The target is the bacterial crossover junction endodeoxyribonuclease RuvC.

Target sequence: MRILGIDPGLQRTGWAVITLERFHPQVVEAGLIRTRARQTPEQRLQEIHLGVGEVIEALHPEVAVVEALYAHYRHPRTAILMGHARGVIFLAAAERNLPVKSYSATRIKKVLTGNGLASKAQVQRTVQAVLRLPLLPEPADVADALAVALCHAHTLRQERGAGWKPAAPAR

Starting minibinder: MEIYPIFPPPGENPEEKWKLFYEIGEIAFKHDFSFKTTRKLAKAAAKAKDLEAFKKYLKEVDEEN

This is the structural model for those sequences.
Amino acid sequence: MRILGIDPGLQRTGWAVITLERFHPQVVEAGLIRTRARQTPEQRLQEIHLGVGEVIEALHPEVAVVEALYAHYRHPRTAILMGHARGVIFLAAAERNLPVKSYSATRIKKVLTGNGLASKAQVQRTVQAVLRLPLLPEPADVADALAVALCHAHTLRQERGAGWKPAAPAR
Amino acid sequence: MEIYPIFPPPGENPEEKWKLFYEIGEIAFKHDFSFKTTRKLAKAAAKAKDLEAFKKYLKEVDEEN
Repeated sequence: MRILGIDPGLQRTGWAVITLERFHPQVVEAGLIRTRARQTPEQRLQEIHLGVGEVIEALHPEVAVVEALYAHYRHPRTAILMGHARGVIFLAAAERNLPVKSYSATRIKKVLTGNGLASKAQVQRTVQAVLRLPLLPEPADVADALAVALCHAHTLRQERGAGWKPAAPAR
Repeated sequence: MEIYPIFPPPGENPEEKWKLFYEIGEIAFKHDFSFKTTRKLAKAAAKAKDLEAFKKYLKEVDEEN
């Protein structure tokens, strides 16, 4: 089973595809969709939509997993722009009949590290250890895409009785 | 679009190959390379046995575009 994790961002969108073979996750590919300062918001959204579509068509995931949006009241314009980015990602998935799941940042951290308030560095080290990566995953956007994909992978292992300690099902 | 060496097989020079993937990403972004072209370059870097020859090739790719 191939899982596509996505960390949305108008300027930088991280993506990662992992597989579950015998309930052991392995990275297939990971990368970054960047937009340019000179682009209008609609052009940036077009780039994200096209890039996500290309990843889906090249790597054939069976599910897309996107970090759930949680807006802080201090940054309402950022939250709106993040919602736009998520919207075009969902559209790209829907156009290809790809089901979408979402997990909160706290849920991802708790599932991966046991601590819902884990630091970025702790999450990155856990991602490296679980996936047996030779280097710490960077940039942060790619590491976050891997983390959301792993969160779903752990949920699937638990539901399928892989002998892993149970965590609350993601829904 | 940039592709990162999150999955280089275990072997020689993972840090040097990471730098090559970063360079490929910057070149791809600079010249607006397609996803397919960027993946081809990244796969070639991952498989390269002579990293200095590959760096020279990559410089030529950057200069031609």

All structures and effects described here come from computation, not from experiment.

Q: Binder E2 forms a salt bridge with target R34, F29 lies against target R34, T35 and R36, and D32 pairs with target R36. What does E2->D + F29->Q + D32->W do?

A: Predicted affinity falls, so the starting design remains the running best. Q29 and W32 both touch target R34, and D2 keeps a backbone hydrogen bond to target L32. Both salt bridges vanish, however, and the new packing probably cannot compensate.

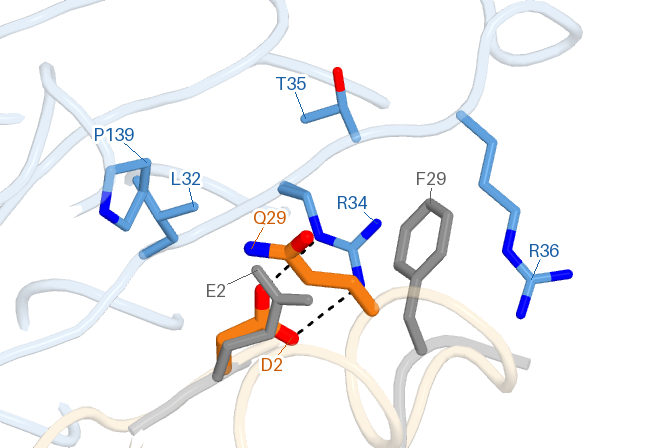
E2->D + F29->Q, with old side chains in gray, new ones in orange, and target residues including L32, R34 and R36 in blue. These views use one predicted model apiece and draw its polar contacts as dashes; the text goes by what most predictions agree on, which may be fewer bonds.

Q: Like E2 and F29, binder E26 meets target R34, in its case through a salt bridge. How does E2->Q + E26->D + F29->I fare?

A: It is predicted to weaken binding. Neutral Q2 bonds only through its backbone, the shorter D26 has no lasting contact, and I29 reaches target R34 but not R36. Losing charge pairing at R34 is a plausible cause.

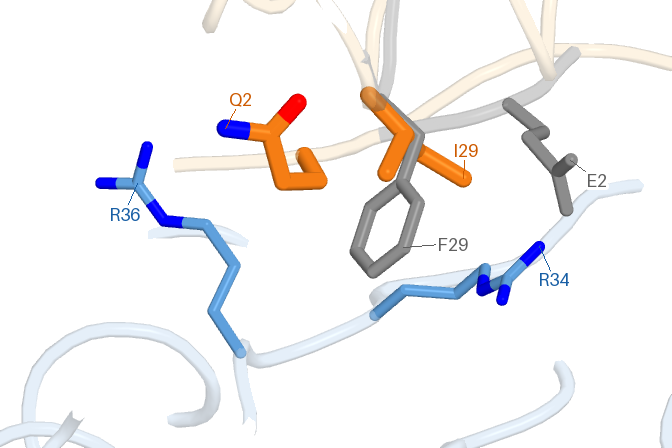
E2->Q + F29->I near target R34 and R36, with the old binder overlaid on the new pose.

Q: Binder I6, in a loop, rests on target V27, A30, L133 and L146, while helix residue R39 pairs with target E29. What follows from I6->L + R39->I?

A: The design is much less likely to bind, by the model, which cannot place it reliably. Isoleucine cannot form the salt bridge, but this trial does not separate that loss from the change at position 6.

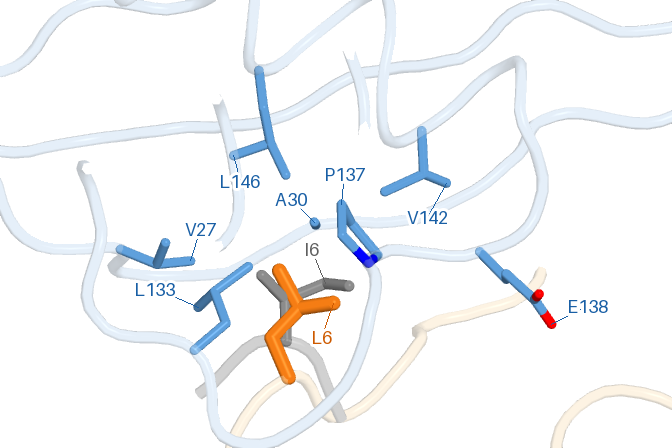
I6->L with target residues including V27, A30, L133 and L146.

Q: Neither P5, in the binder's strand, nor H31, in its first helix, touches the target consistently. What happens with P5->L + H31->N?

A: Predicted affinity rises, and this becomes the running best. L5 contacts target V27 and A30 and forms a backbone hydrogen bond with A30; binder F7 gains another with target V28. Leucine has the backbone NH that proline lacks, which probably extends the pairing between strands. N31 makes no lasting contact, though its contribution is not tested separately.

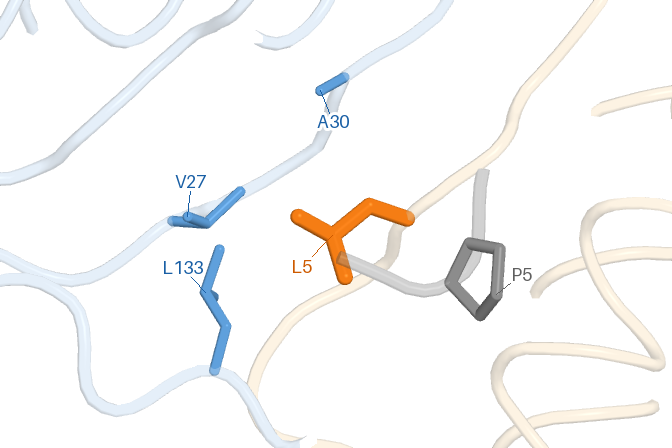
P5->L beside target V27, A30 and L133.

Q: Binder F7 touches target Q26 and V27, P14 touches target P134, and F35, on the second helix, covers target W15, E54, V55 and A58. What about F7->L + P14->G + F35->M?

A: These replacements are expected to reduce affinity. L7 and G14 only graze the target, the bond to target V28 disappears, and M35 misses target W15 and A58. A flexible methionine may cover this patch less well than a phenyl ring.

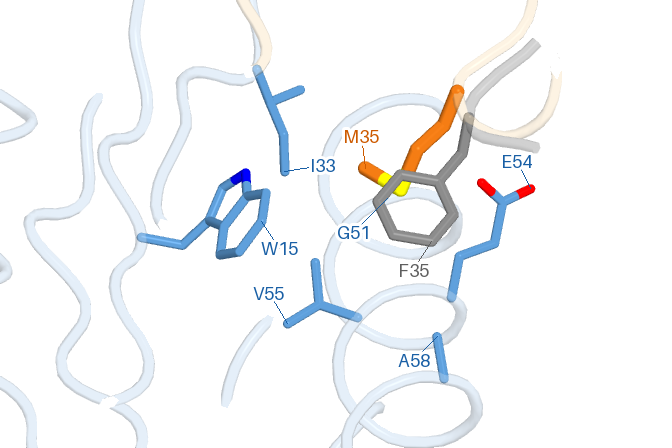
F35->M facing target W15, E54, V55 and A58.

Q: Binder W18, on the first helix, lies along target loop residues L133, P134, L135 and P137. With F7 bonded to target V28 and E26 paired with target R34, what does F7->I + W18->V + E26->Y do?

A: Predicted affinity is lower. I7 contacts target V27 and L133 without the backbone bond, V18 reaches only target P134 and L135, and Y26 finds no regular partner. Target R34 loses its salt bridges to binder positions 2 and 26, which may contribute.

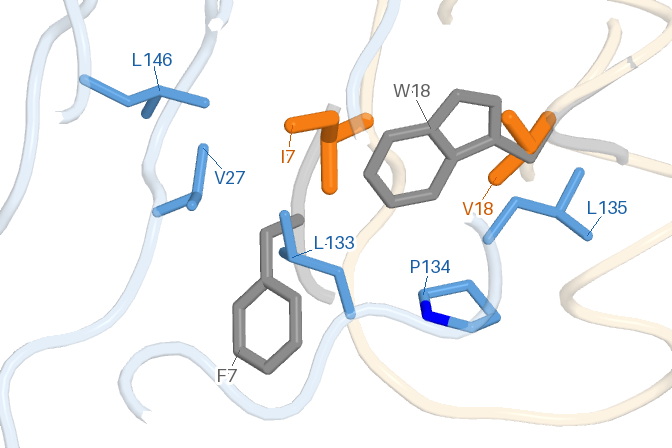
F7->I + W18->V near target V27, L133, P134 and L135, with the old binder overlaid on the new pose.

Q: Binder K19 brushes target L135, D32 pairs with target R36, and F35 fills the patch around target W15. How does K19->G + D32->R + F35->W turn out?

A: Predicted affinity falls sharply. R32 puts a positive charge beside target R36, W35 retains only target A58, and G19 loses contact. Charge repulsion and a ring too bulky for the patch are both likely costs.

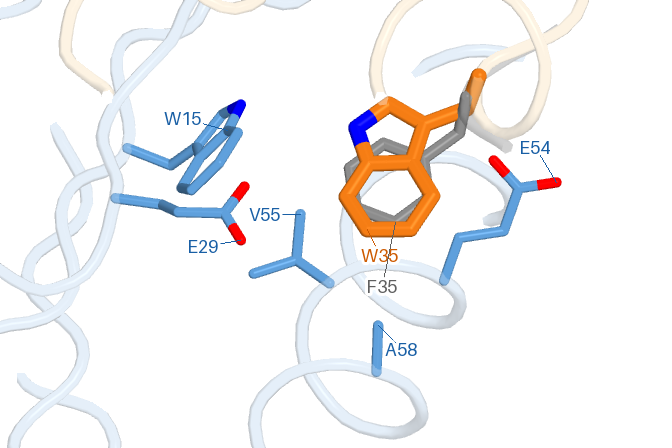
F35->W with target W15, E54, V55 and A58.

Q: Binder strand residue Y4 bonds to the backbone of target A30 and nestles against target G31, L32, P139 and V142; binder F29 and D32 both engage target R36. What comes of Y4->I + F29->Q + D32->E?

A: The model makes this design less likely to bind. E32 preserves the salt bridge and Q29 hydrogen-bonds to target R34, but I4 only skims the surface. The missing tyrosine ring and backbone bond may explain the drop.

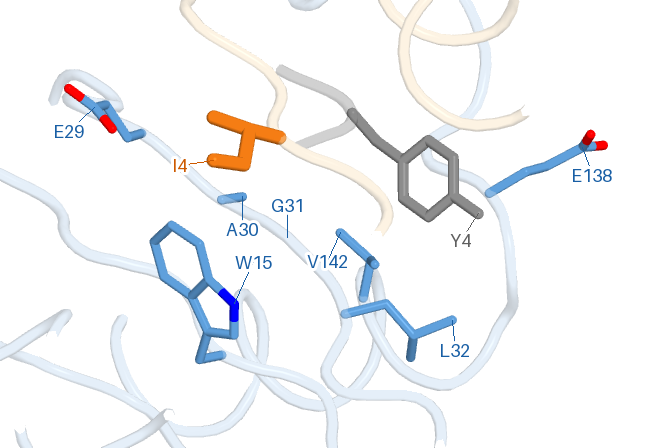
Y4->I near target A30, G31, L32 and V142.

Q: Binder L5 sits on target V27 and A30, I6 on target E29, and F35 on the target's W15 patch. What is the effect of L5->K + I6->M + F35->M?

A: It is predicted to weaken binding greatly. M6 still touches target E29. K5 keeps its backbone bond and reaches the backbone of target E138, but gives up its nonpolar packing, while M35 again misses target W15 and A58. Thinner hydrophobic contact at both sites is a likely reason.

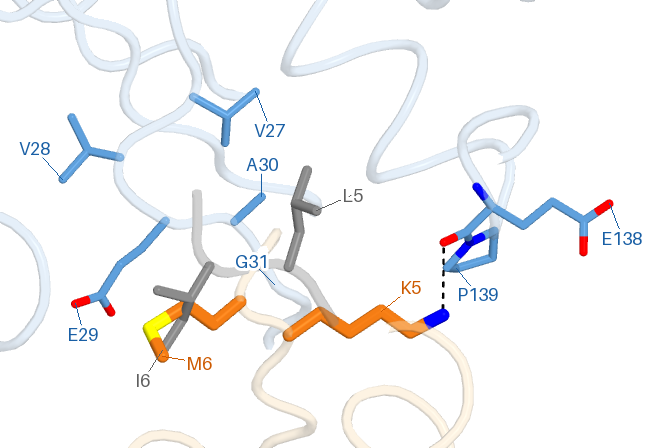
L5->K + I6->M beside target V27, E29, A30 and E138.

Q: Along the binder's first helix, P14 meets target P134, Y22 hydrogen-bonds to the backbone of target E138, and F29 meets target R34 and R36. What does P14->S + Y22->K + F29->L bring?

A: Predicted affinity is far lower, and no dependable bound arrangement emerges. Removing two aromatic rings from this helix may cost packing, but there are no new contacts to check that against.

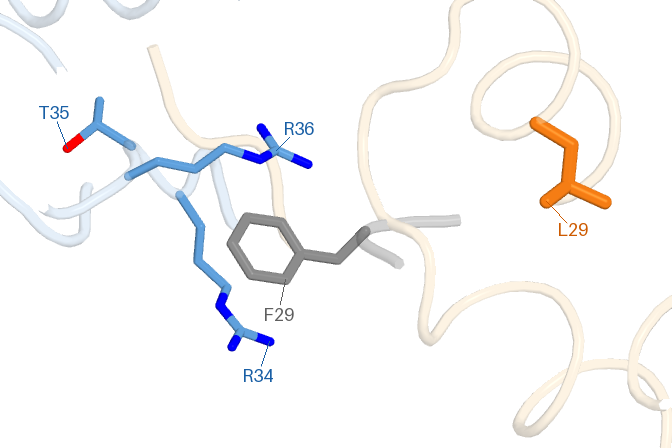
F29->L near target R34, T35 and R36, with the variant overlaid on the earlier design's pose.

Q: Binder F7 shares a backbone bond with target V28, and F29 leans on target R34 and R36. What happens with F7->P + F29->H?

A: The pair is expected to reduce affinity. H29 keeps the contacts of the phenylalanine, whereas P7 loses the bond to target V28, probably because proline has no NH to donate.

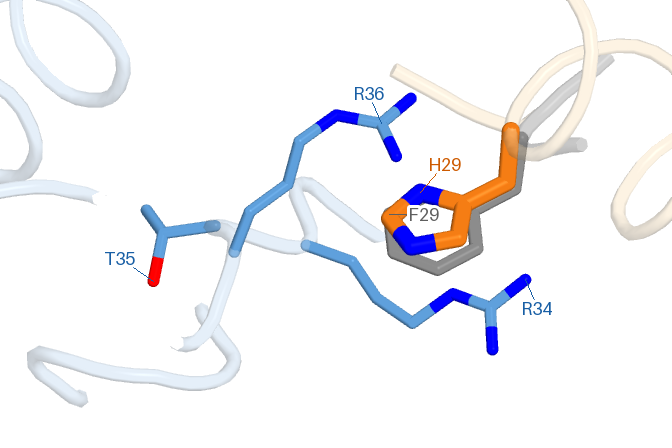
F29->H beside target R34, T35 and R36.

Q: Binder E15 rests on target L135, K19 grazes it, and F29 lies against target R34 and R36. How does E15->D + K19->Y + F29->K compare?

A: By the model, binding becomes much less likely, and the binder's position is too uncertain to assign contacts. Lysine beside two target arginines may be repelled, although the other replacements could also matter.

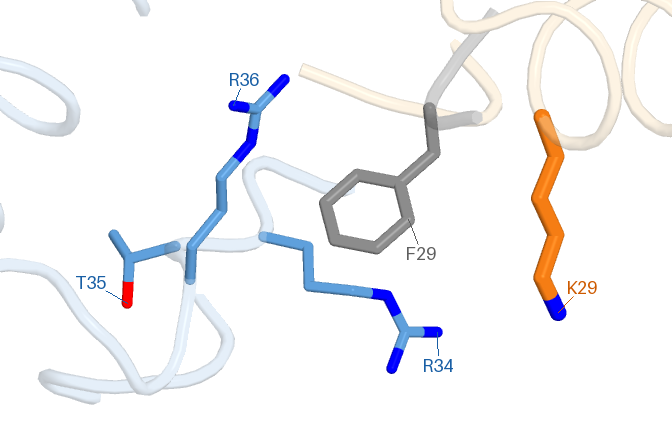
F29->K with target R34, T35 and R36.

Q: Binder F7 contacts target Q26, V27 and V28, P14 contacts target P134, and W18 spreads over the target loop around L135. What follows from F7->K + P14->A + W18->Q?

A: This is predicted to strengthen binding, and all three replacements enter the running best. K7 keeps the backbone bond to target V28, and A14 lightly touches target P134. Q18 stays against target L135 and hydrogen-bonds to the backbones of target L135 and L136. An amide may suit this loop by satisfying its exposed polar groups, though no trial isolates it.

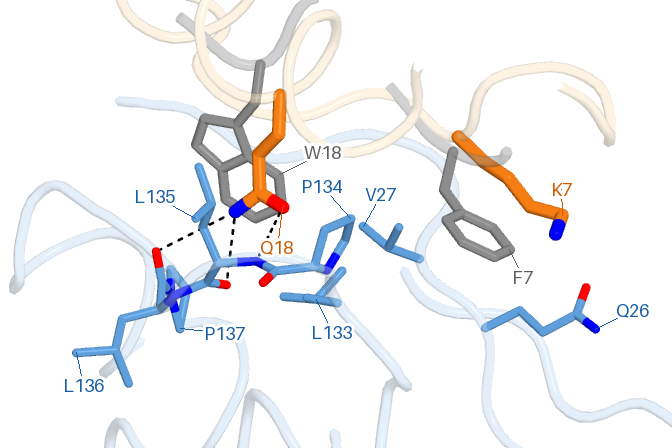
W18->Q + F7->K near target Q26, V27, L135 and L136.

Q: Binder Y4 hydrogen-bonds to target R34 and touches target G31, L32, P139 and V142, while L5 and I6 rest on target A30 and E29 respectively. What about Y4->F + L5->I + I6->K?

A: Predicted affinity falls steeply. F4, lacking the hydroxyl, loses target R34 as well as G31 and V142, and binder Q18 loses its bond to target L136. Yet I5 gains nonpolar partners and K6 forms a salt bridge with target E29, so the contacts do not readily explain so large a drop.

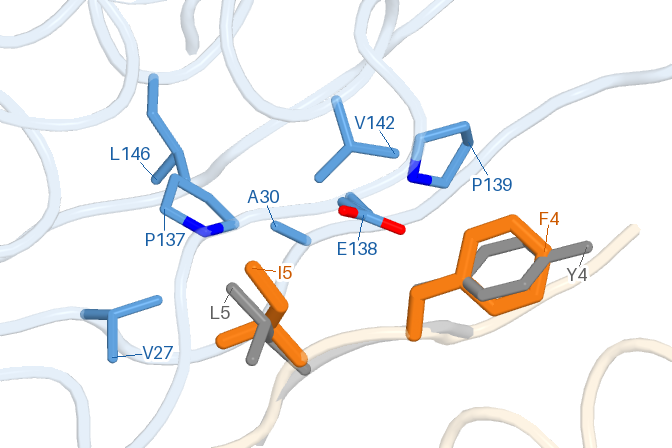
Y4->F + L5->I among target V27, A30, P137, P139 and V142.

Q: Binder L5 lies on target A30, A14 brushes target P134, and D32 pairs with target R36. What does L5->F + A14->L + D32->N do?

A: Predicted affinity is lower. F5 reaches target V27 and L133, while L14 still makes only glancing contact. N32 offers target R36 a neutral hydrogen bond in place of a salt bridge, a loss that may outweigh the added packing.

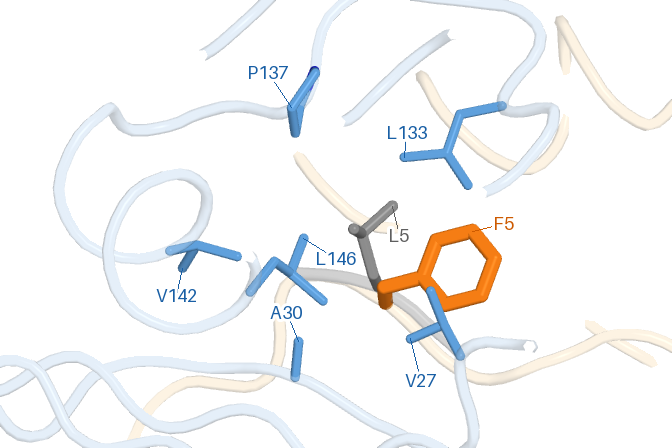
L5->F beside target V27, A30 and L133.

Q: Binder M1 tucks among target W15, I33, G51 and V55, I6 touches target E29, and K7 bonds to target V28. How does M1->K + I6->H + K7->I fare?

A: It is expected to reduce affinity. K1 leaves the nonpolar patch to pair with target E47, H6 bonds to target A30, and I7 settles on target V27, A30, V142 and L146. The strand appears to slide along the target, perhaps because a charge fits poorly where methionine sits.

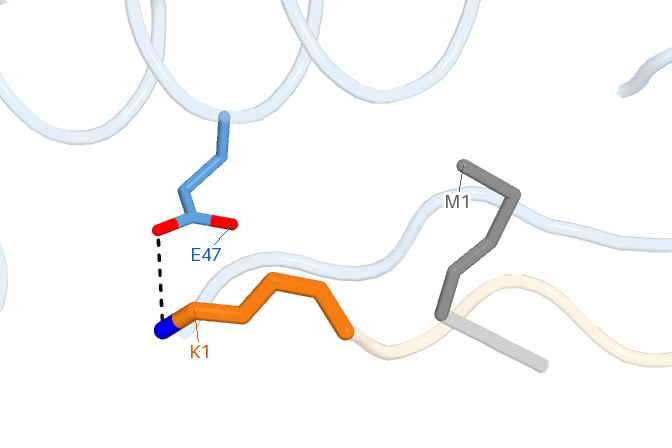
M1->K and target E47, with the old binder overlaid on the new pose.

Q: Binder I6 rests on target E29, while P8 in the same loop and A45 in the second helix have no lasting target contact. What comes of I6->G + P8->L + A45->L?

A: Predicted affinity is higher, making this the running best. G6 skims target V27, V28 and E29, L8 grazes target L133 and P134, and L45 stays out of contact. Binder L5 shifts its packing from target A30 to V27 and L133, and binder R39 gains target A58. Glycine's flexibility may let the strand settle, but the credit cannot be divided.

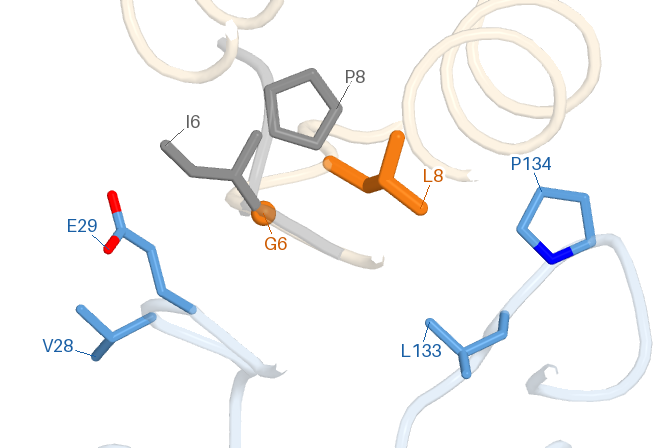
I6->G + P8->L near target V28, E29, L133 and P134.

Q: Binder I3 lies against target W15, L8 brushes target L133 and P134, and R39 pairs with target E29. What happens with I3->T + L8->F + R39->M?

A: The design is far less likely to bind, by the model, and has no trustworthy placement. Threonine is less hydrophobic, and methionine cannot form a salt bridge. The similar result with R39->I suggests that this charge matters, though neither trial changes it alone.

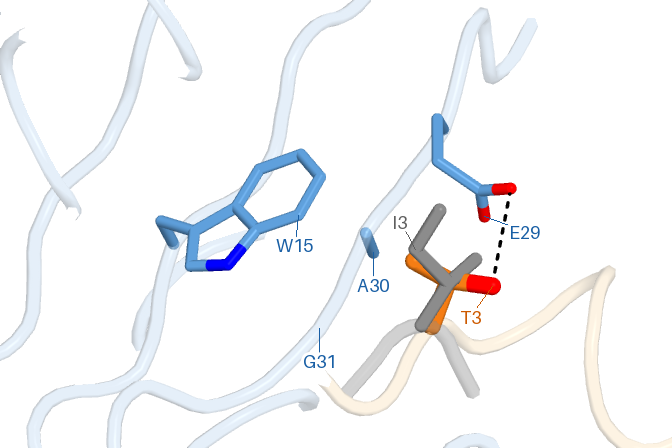
I3->T with target W15, E29, A30 and G31.

Q: Binder L5 touches target V27 and L133, and Q18 bonds to the backbones of target L135 and L136. What is the effect of L5->I + Q18->Y?

A: It is predicted to weaken binding substantially. I5 trades target L133 for P137 and V142, while Y18 lies on the target loop without glutamine's hydrogen bonds. That loss may matter, as may isoleucine's branching near the backbone, since both trials containing I5 show large predicted drops.

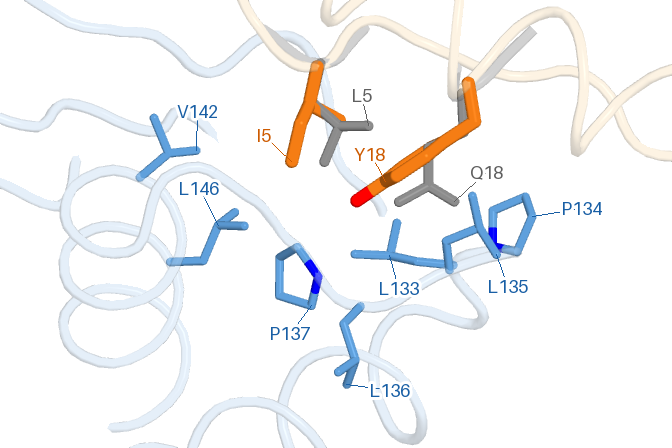
L5->I + Q18->Y near target L133, L135, L136, P137 and V142.

The best design overall carries P5->L + H31->N, F7->K + P14->A + W18->Q, and I6->G + P8->L + A45->L. Its predicted affinity is far higher than that of the starting design, and its interface is modelled with confidence.

Final sequence: MEIYLGKLPPGENAEEKQKLFYEIGEIAFKNDFSFKTTRKLAKALAKAKDLEAFKKYLKEVDEEN

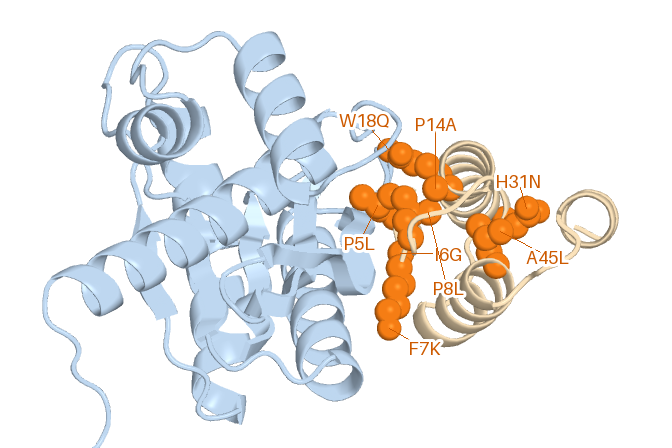
The whole final complex, with the target in pale blue, the binder in pale orange, and side chains that differ from the start as orange spheres.

The predictions favor a binder strand whose backbone pairs with target L32 and A30, carrying nonpolar M1 and I3 against target W15, Y4 against target P139 and V142, and L5 against target V27 and L133. Around it, they favor an amide at binder position 18 for the backbone of target L135 and L136, and aromatic rings at Y22 for target E138 and P139, at F29 for target R34 and R36, and at F35 for target W15 and V55. Opposite charges complete the modelled interface: binder E2, D32 and R39 pair with target R34, R36 and E29 respectively.

Because replacements come in groups, lessons about single positions remain inferences. The predictions argue against proline at binder positions 5 and 7, lysine at 1, 5 or 29, arginine at 32, isoleucine at 5, and methionine or tryptophan at 35. They also tend to disfavor giving up the salt bridges at 32 and 39, or the hydrogen bonds of Q18, for more nonpolar surface.